A glutamate sits in a loop just past the end of a helix, beside a patch of hydrophobic side chains, on a chromosome partitioning protein from Pseudomonadota. This protein was the target for a nanobody that was altered round by round, each variant being compared with the running best. All structures were computer models, and every effect on binding was predicted from them rather than measured.

Target sequence: MPVISLVSPKGGAGKTTASVVLAGEFAQTGEEVTIIDADPNTPVVTWAARPNKPNNIKVITDKSEETILDNIKEASKTSKLVIVDLEGTANMRVTYAISQSDLVLIPVKPSMLDAKEAAKAISLVRRTEDMSSRKIPYAVIFSQMPAALVTKNFKDIAIQFQRLDVPVLDVQMIDREAYRTIFSIGGTIHTLTDKQVGGLEAARANALSFAQAVIGRLKSKQIAAA

Starting nanobody: EVQLVESGGGLVQPGGSLRLSCAASDYNFSELSLGWYRQAPGKGREFVAAIGTSGSTRYADSVKGRFTISRDNSKNTVYLQMNSLRAEDTAVYYCAAWDLGRGFELYWGQGTQVTVSS

A model of the two together, with the target as the first chain:
């Protein structure tokens, strides 16, 4: 079963938002999905304690390099997708989780400072490749993108990543109120109503495109492996 | 590509029952996740139910306990059994399929009308 790790070079880059939104899209299919909360602040666990979490999203906590491999293995037995919500620090637990990943996603805000921080997460993936003697697919995803325009600043950042051969997902996560609302009242963007937040249709379209782009990267890996 | 054809819609009195069917044309039906959505006049399309490849199910709160989704892989068909129908269940019902092996592609049927009226 696919294992996707989310790694943020620093806090606030949308790592946990991406984890929960991706799980929410997958859960719409009726399939089982597990999120392993391997962040010391346990933000996915905090979200899951609120009402309206879909029954087919399982959340488990991991706090140790001694357990992370076993937790991924066990979750992979029962879930069609395993998502690992990682801290961005270089330690053995994070390295072990990355080593078991079919894809590593690196959320980055559309600013030059945050783009430079992405290099730390990329370096961690590269070191893990060296230790495990396998290629570990990864991609940057731009998060908290303005809805209204594609800025010159974003185009400049995207060109820099292309020049450096950094893989970037073709879809960005747009800054949507619905993505914040699920962390205040619980559930997913599919359990919210128009009474609770505006812009749900646009948020759901963006979330679907995000999930399709992520799964499309796994399909390419499967084709290459054959 | 997946082609989906719904049937079984119609007019029914409150408290009545209907069974919707959706036939799929894909050879790989057992690898599809399947679902039902509905759209009432003047409203957006809303989730009703889904069934995964392993038979796991998910329901919208508004239909839980009244509607049952099921699948028959030998007939390439997904069903929605709708019991205890109410006026607010009136909508066009759409079959949906997710192909997880083909980039999470989402396919829609053309829809079948369900009208709950005296």
């Amino acid at each position: 079963m696919p294992v996707i790790s989310l790694v943020s070079p620093k806090g606030g880059a949308g790592k946990t938002t991406a984890s929960v939104v991706l799980a929410g899209e997958f859960a719409q299919t009726g399939e089982e999905v597990t999120i392993i909360d391997a962040d010391p602040n346990t933000p996915v666990v905090t979200w899951a304690a609120r009402p309206n979490k879909p029954n087919n999203i399982k959340v488990i906590t991991d706090k140790s390099e001694e357990t992370i491999l076993d937790n991924i293995k066990e979750a992979s037995k029962t879930s069609k997708l395993v998502i690992v919500d990682l801290e961005g620090t270089a330690n053995m637990r994070v390295t072990y989780a990355i080593s078991q990943s079919d894809l590593v996603l690196i959320p980055v805000k559309p600013s030059m400072l945050d783009a430079k921080e992405a290099a730390k997460a990329i370096s961690l993936v590269r070191r893990t490749e060296d230790m495990s003697s396998r290629k570990i697919p990864y991609a940057v995803i731009f998060s908290q993108m303005p809805a209204a325009l594609v800025t010159k600043n974003f185009k400049d950042i995207a060109i820099q990543f292309q020049r450096l051969d950094v893989p970037v997902l073709d879809v960005q996560m747009i800054d949507r109120e619905a993505y914040r609302t699920i962390f205040s009242i619980g559930g997913t963007i599919h359990t919210l109503t128009d009474k609770q937040v505006g812009g749900l249709e646009a948020a759901r379209a963006n979330a679907l495109s995000f999930a399709q782009a992520v799964i499309g990267r796994l399909k390419s890996k499967q084709i290459a492996a054959a | 590509e997946v082609q989906l054809v719904e049937s079984g819609g119609g007019l029914v009195q409150p408290g009545g029952s209907l069974r919707l069917s959706c036939a799929a044309s894909d050879y790989n039906f057992s690898e599809l996740s399947l679902g039902w959505y509905r759209q009432a006049p003047g409203k957006g399309r809303e989730f009703v139910a889904a069934i995964g490849t392993s038979g796991s199910t998910r329901y919208a709160d508004s239909v839980k306990g009244r509607f049952t989704i099921s699948r028959d892989n030998s007939k390439n068909t997904v069903y929605l059994q709708m019991n205890s129908l109410r006026a607010e269940d009136t909508a066009v019902y759409y079959c949906a399929a997710w192909d997880l092996g083909r980039g999470f592609e989402l396919y829609w049927g053309q829809g079948t009308q369900v009208t709950v009226s005296s």

Residues are numbered sequentially along each chain, not by an antibody scheme. In the starting model, the nanobody's CDR1 and CDR2 loops met target residues Q28 to E31, the last being that glutamate. CDR3 lay against target F26 and the helix bearing L208, A211, Q212 and I215.

The first round made the substitution T53R in CDR2. The threonine had packed on target E31 and hydrogen-bonded to both E31 and K80. Predicted affinity decreased sharply, and the variant could not be placed on the target with confidence. Although arginine complements a glutamate in charge, it was probably too long to reproduce these close hydrogen bonds.

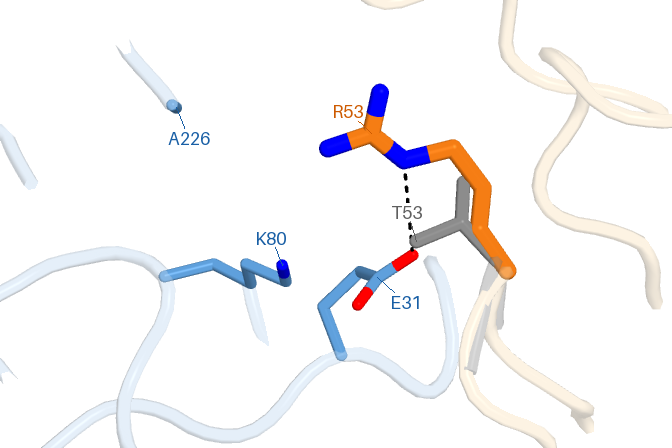
T53R near target E31 and K80, with the old side chain in gray, the new one in orange and target residues in blue. Each close-up shows one of several predicted models, with close polar atoms joined by dashes; only those that persist from model to model count as bonds in the text.

Round two tested G52H at the neighboring glycine, which only grazed target T29, G30 and E31. The calculation strongly disfavored it and gave no reliable pose. A glycine with few contacts can still matter, and this one may have let CDR2 approach more closely than a ring would allow.

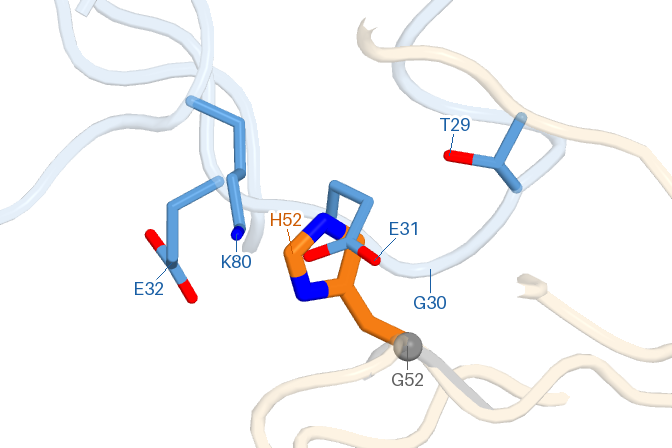
G52H overlaid on the earlier pose, beside target T29, G30 and E31.

In CDR3, L100 packed on target F26 and E31, and round three replaced it through L100G. The variant was predicted to bind far more weakly, with no dependable binding mode. Removing the side chain presumably uncovered the target's phenylalanine and loosened the loop.

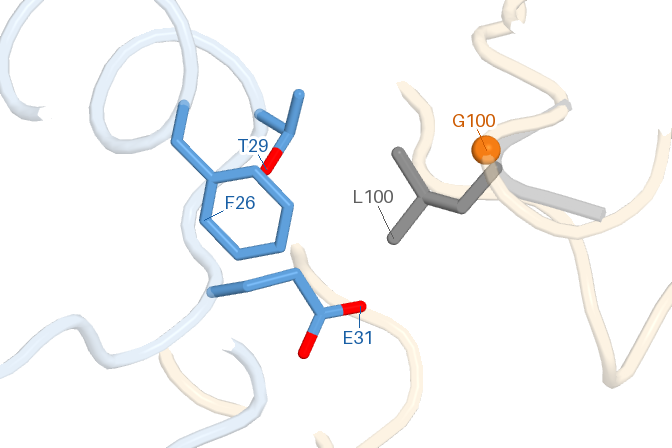
L100G overlaid on the earlier pose, with target F26, T29 and E31.

Round four combined S33D, T53L and R102L. S33 in CDR1 had packed on target T29 and hydrogen-bonded to E31, T53 had bonded to E31 and K80, and R102 in CDR3 had brushed K219. The combination ranked much worse and had no convincing placement. Aspartate could have repelled target E31, and leucine lacked the threonine's hydroxyl, but the effects could not be separated.

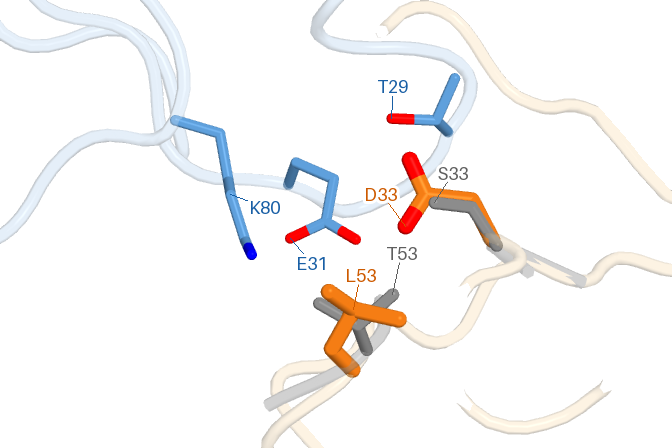
T53L and S33D overlaid on the earlier pose, near target T29, E31 and K80.

I51L, G52E and R58S, all in CDR2, made up round five. I51 and G52 had lightly touched the target around T29, while R58 hydrogen-bonded to target Q28 and packed on P54. The set was predicted to be severely damaging, and the modelled complex was unreliable. Crowding or charge repulsion at position 52 and loss of the arginine's reach were both plausible causes.

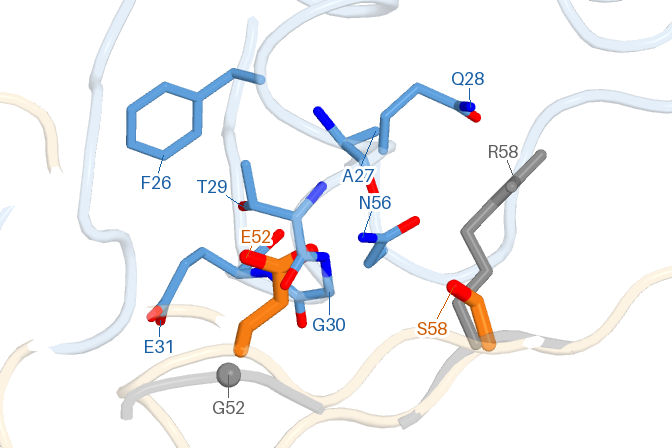
R58S and G52E overlaid on the earlier pose, facing target F26 to E31 and N56.

Round six tried S33A, removing the hydroxyl from the serine that contacted target T29 and E31. Predicted affinity increased, and the variant became the running best. Alanine kept the packing on T29 without the hydrogen bond to E31, and the nanobody's L106 gained contact with target L208. The bond may have been worth less than the cost of burying a polar group.

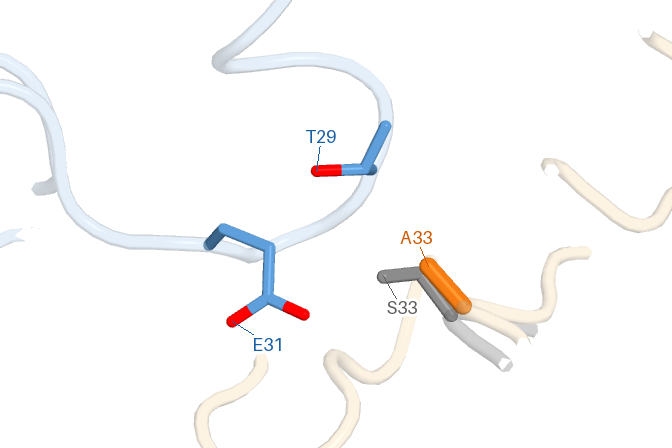
S33A beside target T29 and E31.

That CDR3 leucine, resting on target L208, was changed by L106I in round seven. The design ranked worse. Isoleucine still packed on L208, but the nanobody lost hydrogen bonds from Y37 to target Q28 and from T53 to target K80, along with W98 packing on Q28. Despite some added packing on target E31, branching nearer the backbone seemed to disturb the wider fit.

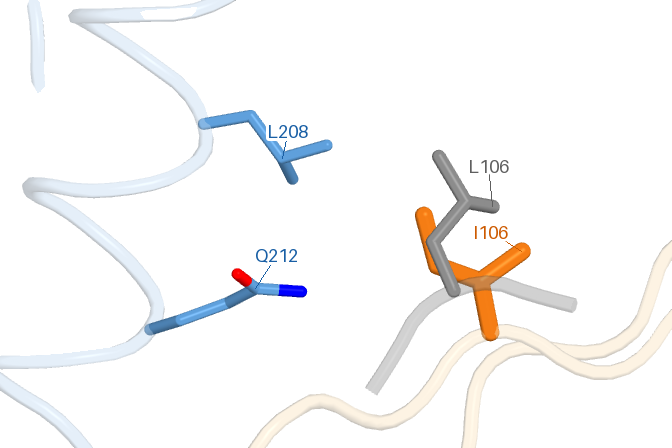
L106I with target L208 and Q212.

Round eight introduced F104M in CDR3. The phenylalanine had packed broadly on target E25, F26, T29, L208, A211, Q212 and I215, and its backbone hydrogen-bonded to Q212. The variant was predicted to bind more tightly and was carried forward with S33A. Methionine retained that bond and the packing on F26, A211 and I215. Elsewhere, the nanobody's T53, S56 and L100 gained packing on target E31, E32 and K80, respectively, while L106 left L208. A flexible side chain may have let the other loops settle better than the ring did.

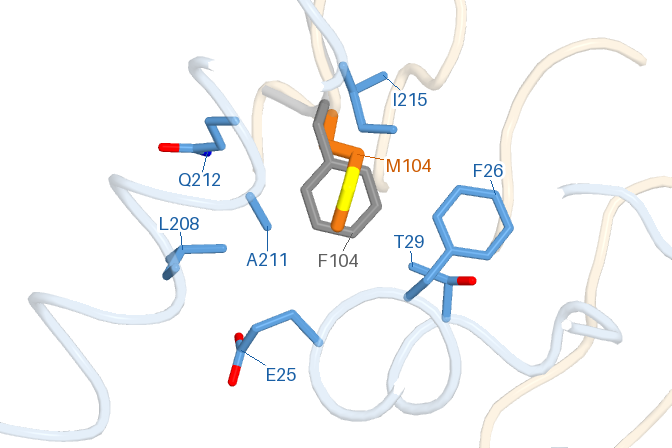
F104M among target F26, L208, A211, Q212 and I215.

With G52Y, round nine returned to the glycine that skimmed target T29 to E31. Predicted affinity fell steeply, and no trustworthy pose emerged. As with histidine, there was probably no room for the ring.

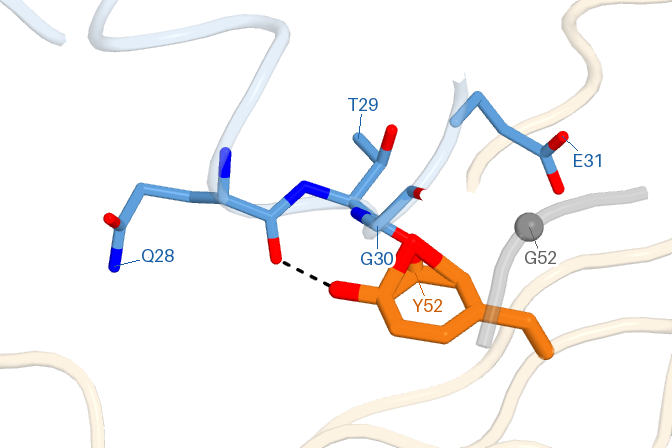
G52Y alongside target Q28 to E31.

Round ten applied A33S, G52S and M104F. A33 had packed on target T29, G52 had grazed the same stretch, and M104 had lain on F26, A211 and I215. The result ranked far worse and could not be confidently positioned. Because two substitutions were reversions, this was the starting nanobody with G52S alone. The start had a defined pose, so even serine appeared unsuitable at position 52.

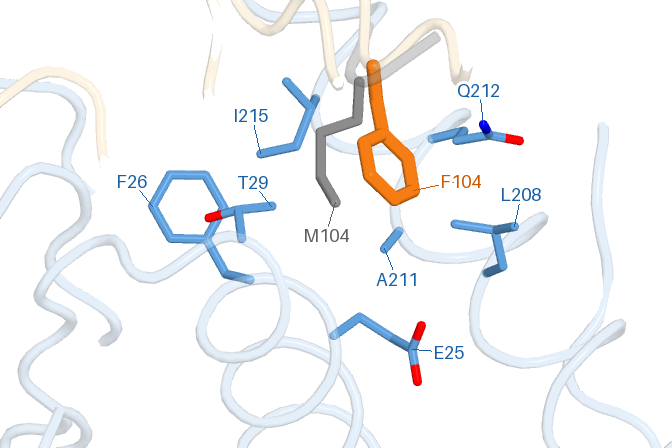
M104F overlaid on the earlier pose, among target F26, L208, A211 and I215.

Round eleven brought together I51V, S56K and L100I. I51 had lightly touched target T29 and G30, S56 had bonded to the G30 backbone and packed on E32, and L100 had packed on F26, E31 and K80. The calculation disfavored the set by a wide margin. Lysine formed a salt bridge with target E32 but gave up the G30 bond, isoleucine no longer reached K80, and valine brushed only T29. An exposed salt bridge, even with a new bond from the nanobody's R58 to target N56, may have been poor compensation for the close fit.

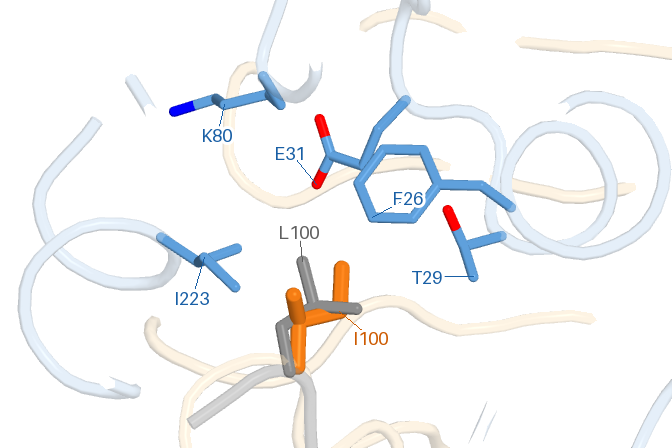
L100I with target F26, E31 and K80.

Round twelve altered CDR3 with G101S, G103R and E105R. G101 had no consistent target contact, G103 had brushed target Q212, I215 and G216, and E105 had brushed Q212. The combination was predicted to be advantageous and became the running best, retaining S33A and F104M. The pose shifted, with the R103 backbone bonding to target S220 while S101 and R105 grazed K221 and I215, respectively. M104 now lay on target P2, L218 and K221. In the framework, Y37 gained packing on target L208 and the G44 backbone bonded to E201, although S56 in CDR2 lost its bond to target G30. The benefit seemed to come from reseating the nanobody and could not be assigned to one substitution.

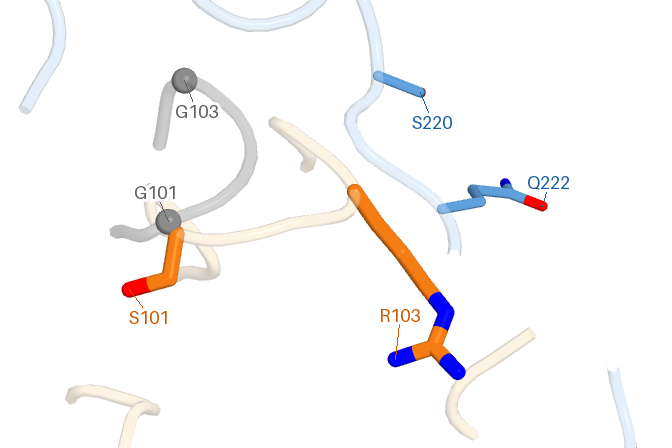
G103R and G101S near target S220 and Q222, with the old nanobody overlaid on the new pose.

A50L, T53H and M104Y followed in round thirteen. A50 had packed on target T29, T53 had bonded to E31, and M104 had packed on P2, L218 and K221. Binding was predicted to be much weaker, and the placement was uncertain. Every replacement added bulk at an existing contact, so crowding was a likely cause, though its location was unresolved.

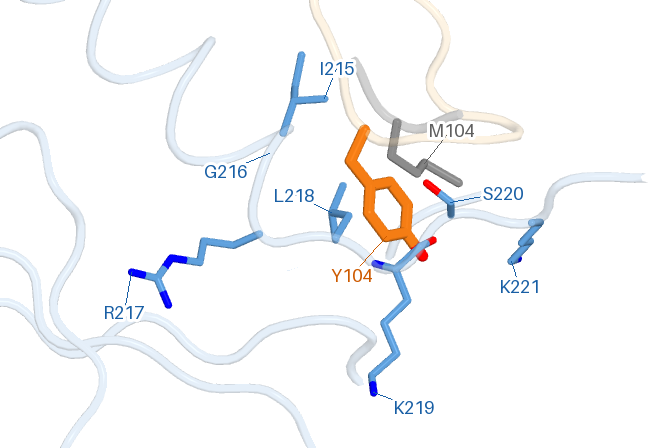
M104Y overlaid on the earlier pose, beside target I215 to K221.

Round fourteen comprised R58N, L100F and R103G. R58 had packed on target Q28 and bonded to N55 and N56, L100 had packed on P2, F26 and I215, and the R103 backbone had bonded to S220. Predicted affinity decreased. In a shifted pose, asparagine bonded to the backbone of target A27 and Q28, phenylalanine packed on F26, E31 and K80, and glycine merely brushed P2 and Q222. The nanobody's G44 bond to target E201 and W98 packing on L208 disappeared. New contacts, including an R102 backbone bond to target Q222, apparently did not make up for these losses.

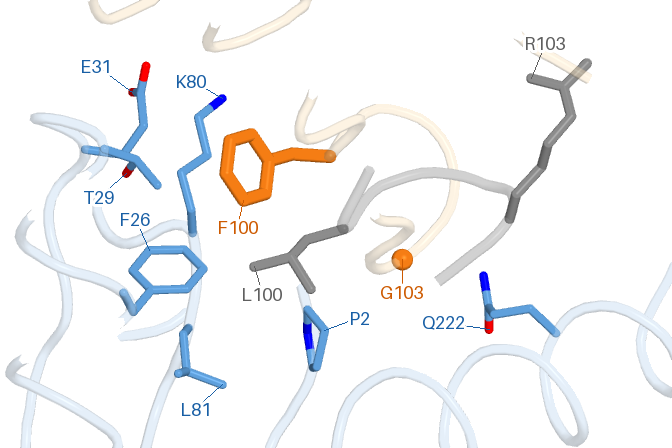
L100F and R103G with target P2, F26, E31, K80 and Q222.

Round fifteen tested G52T, at a glycine that now shared a backbone-to-backbone hydrogen bond with target T29. The substitution was predicted to be highly damaging. Threonine packed on target G30 and E31, but the backbone bond was gone and the pose moved, costing T53 its packing on target E31 and R58 its bond to target N55. Every replacement tried here was consistent with a need for glycine's small size or backbone freedom.

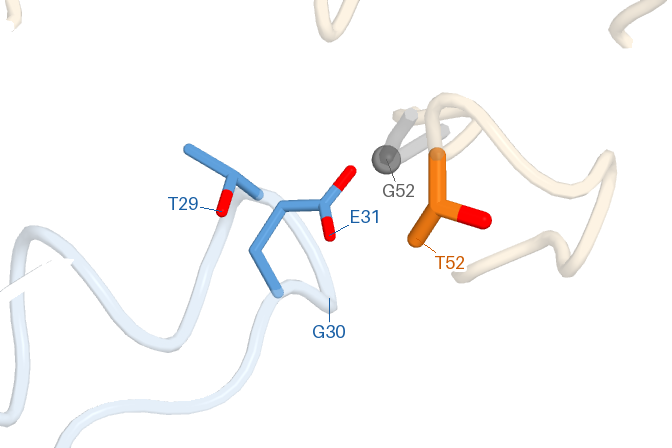
G52T against target T29, G30 and E31.

In round sixteen, R105I replaced an arginine that had only grazed target I215. The variant ranked far worse. Isoleucine packed on target K219, and the nanobody's S56 and L100 gained contacts, but G44 lost its bond to target E201 and W98 its packing on L208. The arginine's own contacts did not explain so large an effect; its charge or its influence on loop shape may have supported the pose.

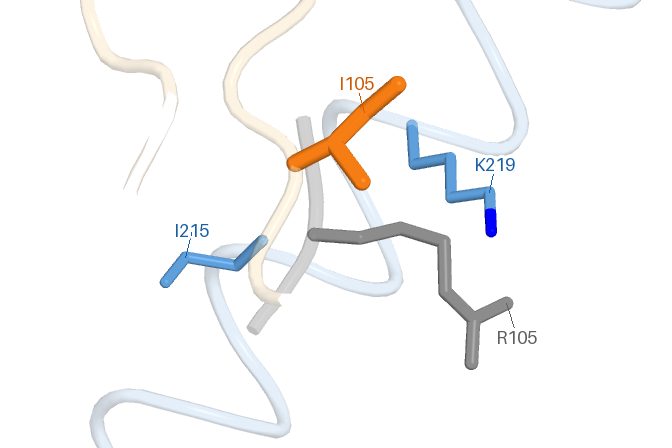
R105I near target I215 and K219.

The best design overall was that of round twelve, carrying S33A, G101S, G103R, F104M and E105R. It ranked far better than the start, and its interface was predicted with confidence.

Final nanobody: EVQLVESGGGLVQPGGSLRLSCAASDYNFSELALGWYRQAPGKGREFVAAIGTSGSTRYADSVKGRFTISRDNSKNTVYLQMNSLRAEDTAVYYCAAWDLSRRMRLYWGQGTQVTVSS

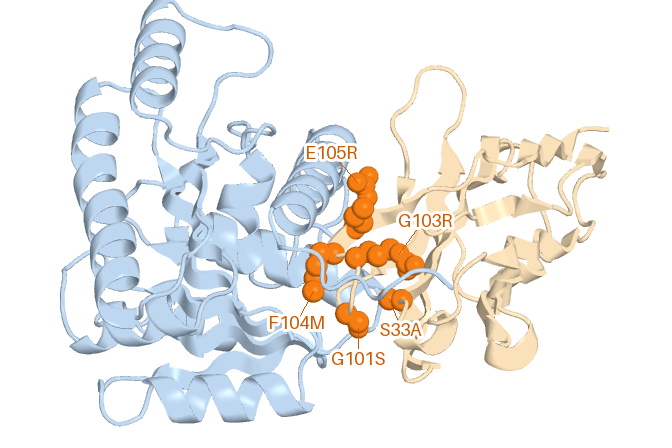
The final complex, with the target in pale blue, the nanobody in pale orange and side chains that differ from the start as orange spheres.

Against target Q28 to E31, the predictions favored a close approach by compact nanobody residues: alanine at 33 and 50, glycine at 52 for backbone pairing with T29, and threonine at 53 for hydrogen bonding to E31. The long, polar R58 reached target N55 and N56, though it was never changed alone. The hydrophobic surface around target P2, F26, L208, A211, I215 and L218 was best covered by W98, L100 and a flexible methionine at 104, with leucine preferred to isoleucine at 106. The favored pose also used the CDR3 backbone at 102 and 103 to bond to target K221 and S220, and the framework's Y37, G44 and W108 to meet the helix from target E201 to Q212. The calculations argued against any tested side chain at 52, extra bulk at 53, removal of the side chain at 100 and isoleucine in place of R105. A charge placed opposite a target glutamate was not, by itself, enough to improve predicted binding.